We start with a 93-residue helical minibinder that has no settled way of sitting on its target, a YlxM family DNA-binding protein from Ureaplasma.

The target sequence is: MNKINERVYLISLFGFYKNLLTTKQQAYFQKHYYADWSLTEIADEFDVSKNAVYDSLQKIYKLLYKYEMQLHLYEKHIARMDLYERLNDEQLKNDFLRIEAL

The starting design is: SLLSKLDADRELSPAEKKEGFKSVEEEAESELEEILDENDVDDETKEELKKELKENLRHIRAALSRPITGGEFQAARRALMGGLKDVKEELAQ

Every structure here is computed, and each change in binding reflects how a structure-predicting model rates that variant's interface, with nothing measured. All mutations are in the binder, and the residues they touch belong to the target.

Our first trial is E72->S + G83->S + L91->F, all in helix 3, with no dependable contacts to begin from. The variant underperforms the starting design in silico. Its placement is still uncertain, so contacts cannot tell us why.

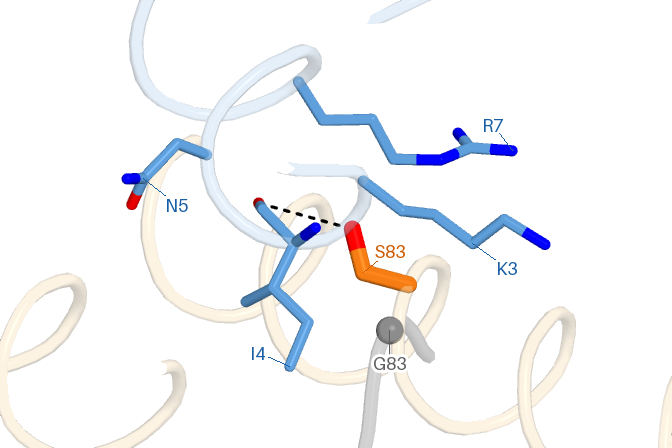
G83->S with target K3, I4, N5 and R7; in close-ups the old side chain is gray, the new one orange and the target's residues blue. These views use one predicted model apiece and draw its polar contacts as dashes; the discussion ignores those that don't recur across predictions.

Next, A63->G removes a methyl group from helix 2, again at a position with no known partner. Predicted binding stays about level. The binder remains unplaced, and we keep the starting design.

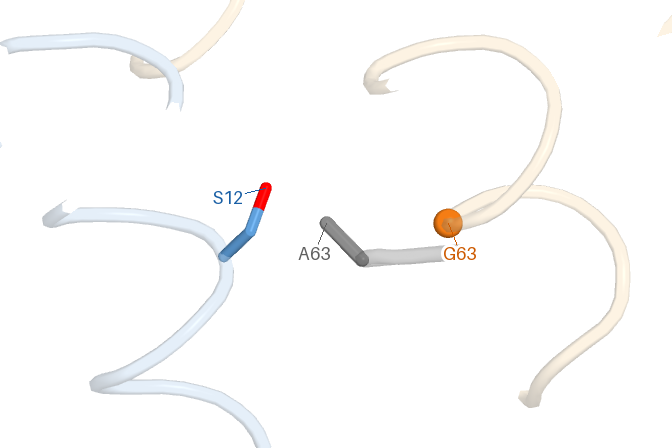
A63->G with target S12.

E52->V + R61->I + A79->L adds hydrophobic side chains to helices 2 and 3, where the old residues have no reliable contacts. This is predicted to weaken binding, and no clear pose emerges to explain it.

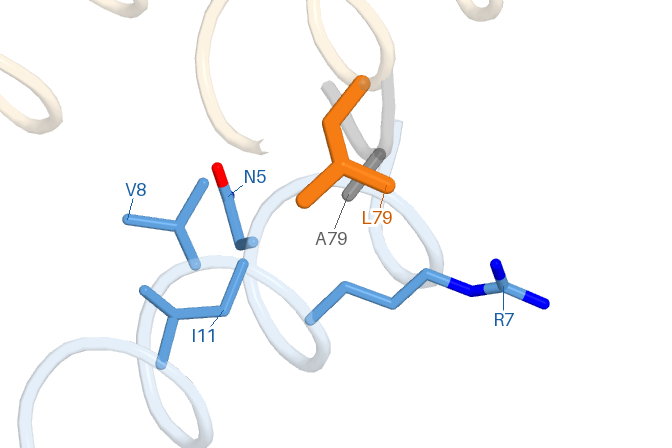
A79->L with target N5, R7, V8 and I11.

A76->Q puts a longer, polar side chain on helix 3, replacing an alanine with no defined partner. It outperforms the starting design in silico. Now we have a pose: Q76 lies against target I11 and hydrogen-bonds to S12. Glutamine probably suits this spot because its carbon stem can cover a hydrophobic neighbour while its amide reaches a hydroxyl. This becomes the best design so far.

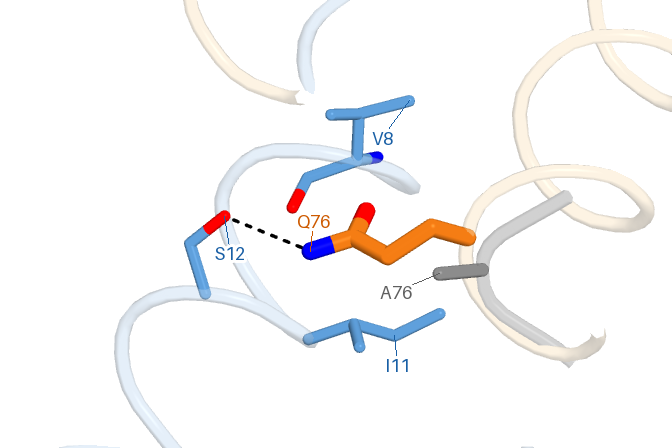
A76->Q with target V8, I11 and S12.

On that background comes N56->A + E72->H. In helix 2, N56 only grazes target N2, I4, N5 and V8, while E72 forms a salt bridge with target K18 and rests on Y34. The pair is predicted to strengthen binding greatly. A56 settles against N5, H72 keeps the Y34 contact without the salt bridge, and binder H59 gains contact with target V8 and Y9. A smaller residue at 56 may let helix 2 sit closer, though we cannot separate the two mutations. Both are carried forward.

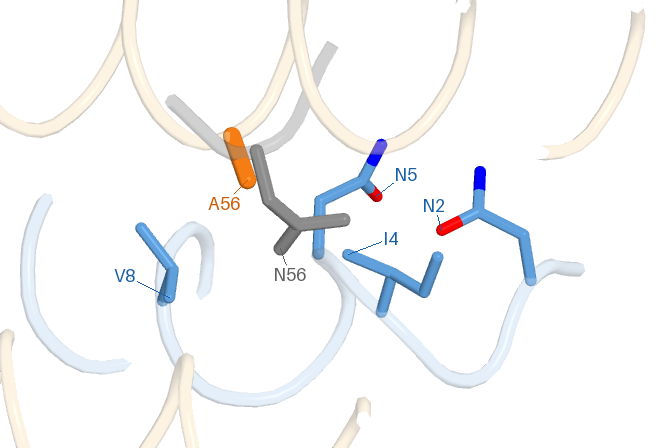
N56->A with target N2, I4, N5 and V8.

E52->T shortens a helix 2 residue that leans on target N2 and I4. In silico, it underperforms the best design so far. T52 keeps only I4. Binder H59 trades target V8 and Y9 for I78, and binder R66 loses its hydrogen bond to the backbone of target E100. The helix seems to shift, and new contacts from binder I60 and A62 apparently do not compensate.

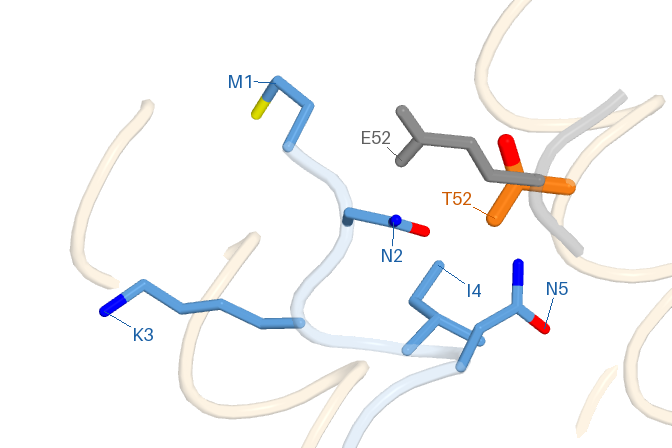
E52->T with target M1, N2, K3, I4 and N5.

R58->F replaces the helix 2 arginine that pairs with target D82. The prediction is weaker binding. F58 finds target I78, and binder H72 adds contacts with I11 and Y34, but the salt bridge is gone. Beside this aspartate, a positive charge is likely worth more than an aromatic ring.

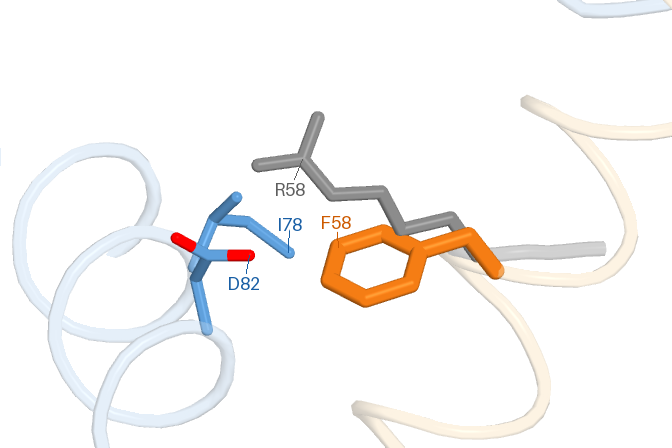
R58->F with target I78 and D82.

Now take A56->F + P67->I. A56 sits against target N5, and P67, in the loop between helices 2 and 3, against target A101. The variant underperforms by a wide margin in silico, and the binder no longer has a dependable placement. The ring may crowd helix 2 away, or the loop may need proline's rigidity.

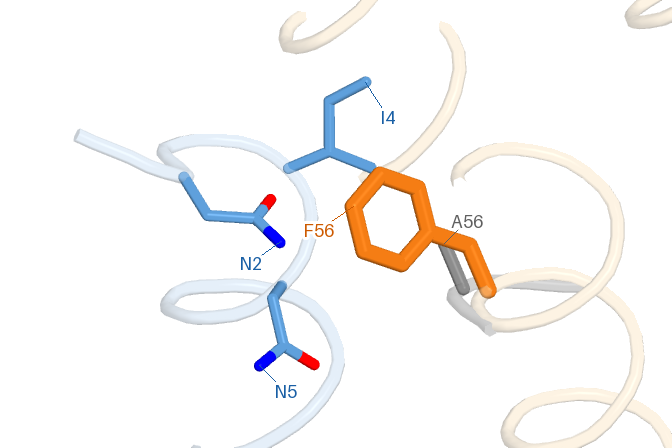
A56->F with target N2, I4 and N5.

H59->L + R66->E + L80->Y changes three parts of the binder. H59 touches target V8, Y9 and Y74, hydrogen-bonding to the last. Loop residue R66 lies along target F16 and H77 and bonds to the E100 backbone, and L80 in helix 3 just brushes I4 and V8. Together, the mutations are predicted to weaken binding sharply. L59 touches V8 and I78 but neither tyrosine, E66 bonds to H77 instead of E100, and Y80 meets I4. Binder E52 and V87 both lose I4, which suggests crowding there, though any of the three mutations could contribute.

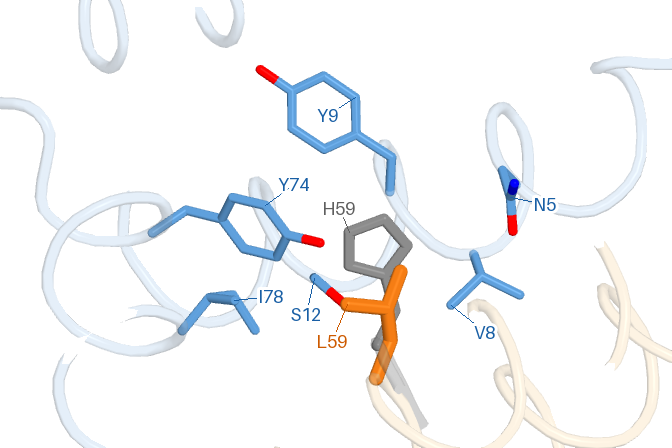
H59->L with target N5, V8, Y9, S12, Y74 and I78.

In L49->W + H72->I, the old helix 2 leucine skims target I4 and the histidine rests on Y34. This variant underperforms in silico. W49 reaches I4 and I72 keeps Y34, yet binder E52 moves from I4 to N5, and the hydrogen bonds from binder Q76 to target S12 and from the G82 backbone to target R7 disappear. The added bulk may nudge the binder out of register.

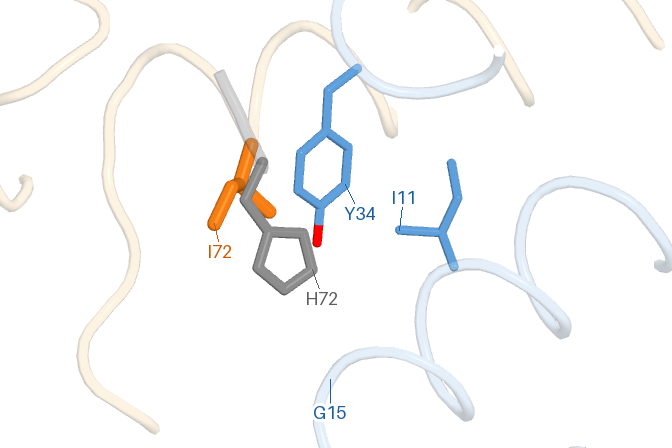
H72->I with target I11, G15 and Y34.

Q76->A restores the original alanine where glutamine covers target I11 and bonds to S12. Binding is predicted to weaken. A76 hardly reaches V8 and I11 and cannot make that hydrogen bond. Since this mutation stands alone, it supports glutamine's value in the improved design too.

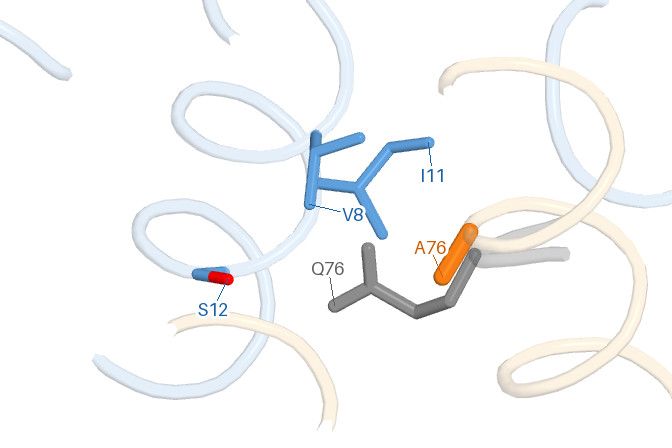
Q76->A with target V8, I11 and S12.

L80->F enlarges the leucine that lightly touches target I4 and V8. The result is a large predicted weakening of binding. F80 presses on I4, but binder E52 loses that contact and H59 loses V8 and Y9, despite gains at H72. As with tyrosine here, the ring seems to take space that helix 2 needs.

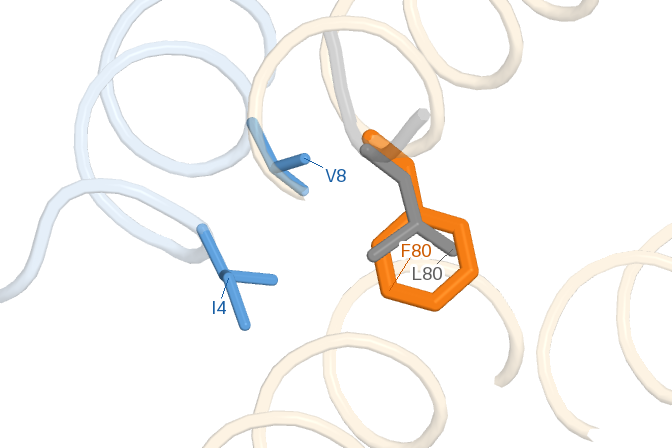
L80->F with target I4 and V8.

With A62->H + R66->N, we change an alanine whose backbone bonds to target H77, and the arginine that spans F16, H77 and E100. The pair underperforms in silico. H62 touches target I78, N66 only grazes H77 and M81, and binder S65 loses its hydrogen bond to H77. Asparagine is probably too short for arginine's job, although the larger residue at 62 may also disturb this corner.

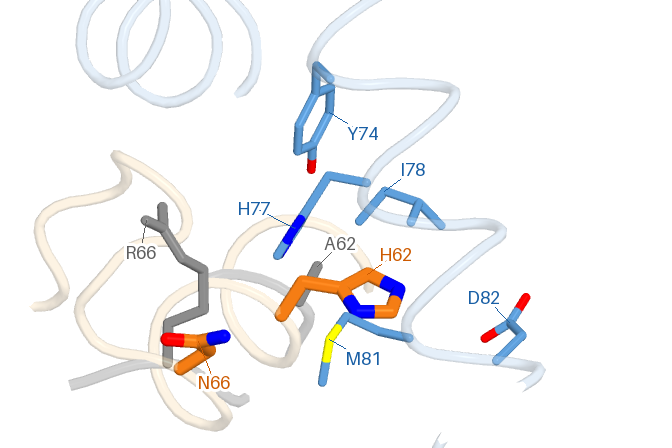
R66->N and A62->H with target Y74, H77, I78, M81 and D82, the old binder laid onto the new pose.

A75->D + A79->L + G82->E enlarges three small residues on helix 3. A75 touches target Y34, A79 sits against R7 and V8, and the G82 backbone bonds to R7. This is predicted to weaken binding severely. D75 keeps Y34 and L79 touches R7 and I11, but E82 lands near target D36, negative beside negative. Binder Q76 also loses I11 and S12. Repulsion and crowding are both plausible causes.

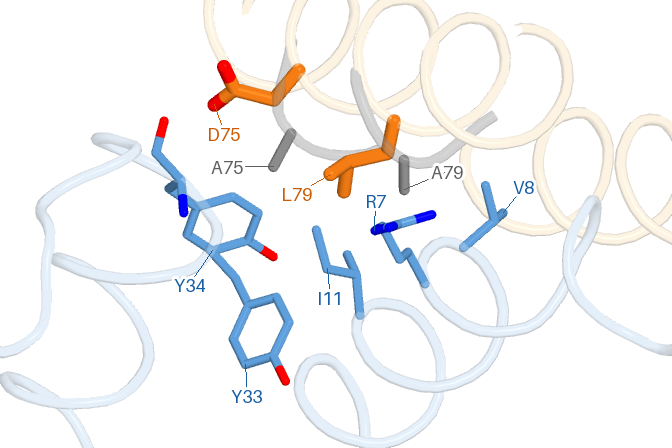
A79->L and A75->D with target R7, V8, I11, Y33 and Y34.

Q76->I + E90->Y changes the glutamine at target I11 and S12, along with a helix 3 glutamate that pairs with target K3. Again we compare with the best design so far, and the variant underperforms in silico. I76 and Y90 still touch I11 and K3, but the hydrogen bond and salt bridge are gone, and binder H59 slips off V8 and Y9. Packing alone seems a poor substitute for those polar links.

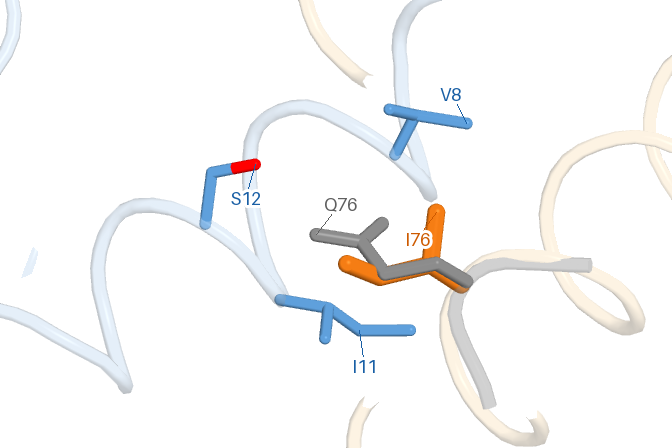
Q76->I with target V8, I11 and S12.

A75->F puts a ring in place of the methyl group touching target Y34. It underperforms badly in silico, and the model can no longer place the binder with confidence. Most likely there is no room for it where helix 3 passes the target.

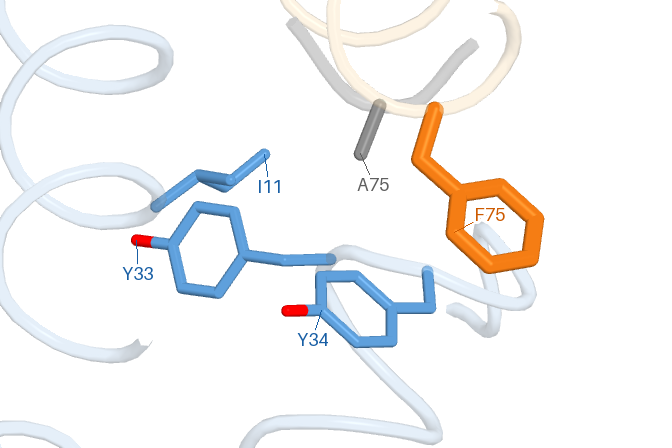
A75->F with target I11, Y33 and Y34.

Then we have E55->Q + A75->G + D86->E. E55 in helix 2 lies against target N5, A75 touches Y34, and D86 in helix 3 forms a salt bridge with R7. This combination is predicted to strengthen binding. Q55 only grazes N5, G75 just skims I11 and Y33, and E86 keeps the bridge. Binder G82 loses its bond to R7, but I60 gains target V8 and R78 gains a salt bridge with target D36. Less bulk at 75 may let helix 3 settle, though no mutation here is isolated. We keep all three.

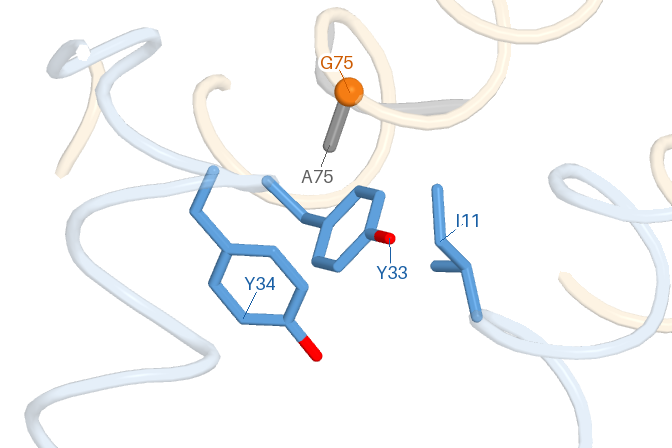
A75->G with target I11, Y33 and Y34.

That gives us the best design overall, E55->Q + N56->A + E72->H + A75->G + A76->Q + D86->E, which far outperforms the start in silico and has a confidently predicted interface.

Its sequence is: SLLSKLDADRELSPAEKKEGFKSVEEEAESELEEILDENDVDDETKEELKKELKQALRHIRAALSRPITGGHFQGQRRALMGGLKEVKEELAQ

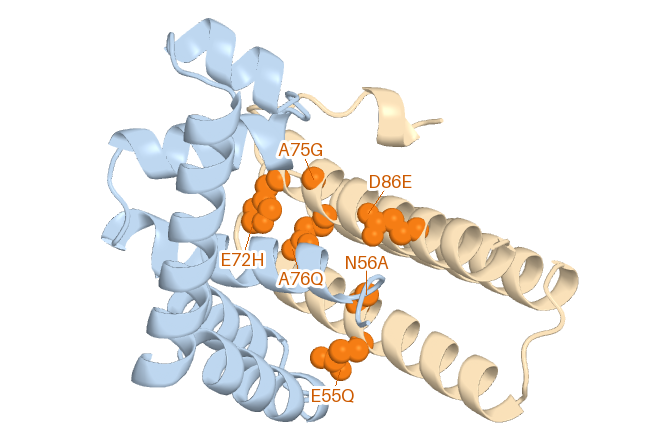
The whole final complex, with the target pale blue, the binder pale orange and side chains that differ from the start as orange spheres.

So what does this target want? The predictions favor two helices laid closely over its stretch from I4 to S12. On the binder, they favor glutamine at 76 for target I11 and S12, histidine at 59 for V8, Y9 and Y74, and the long glutamate at 52 beside I4. In the loop, the favored design keeps R66 reaching target F16, H77 and E100, with P67 against A101.

Around that core, they favor complementary charges: binder R58 and R78 opposite target D82 and D36, and binder E86 and E90 opposite target R7 and K3. Position 75 should stay small, and probably so should 56, 79 and 82, though those changed only alongside other mutations. Avoid aromatic rings at 75 and 80, a likely charge clash with target D36, and trading a polar partnership for hydrophobic contact alone.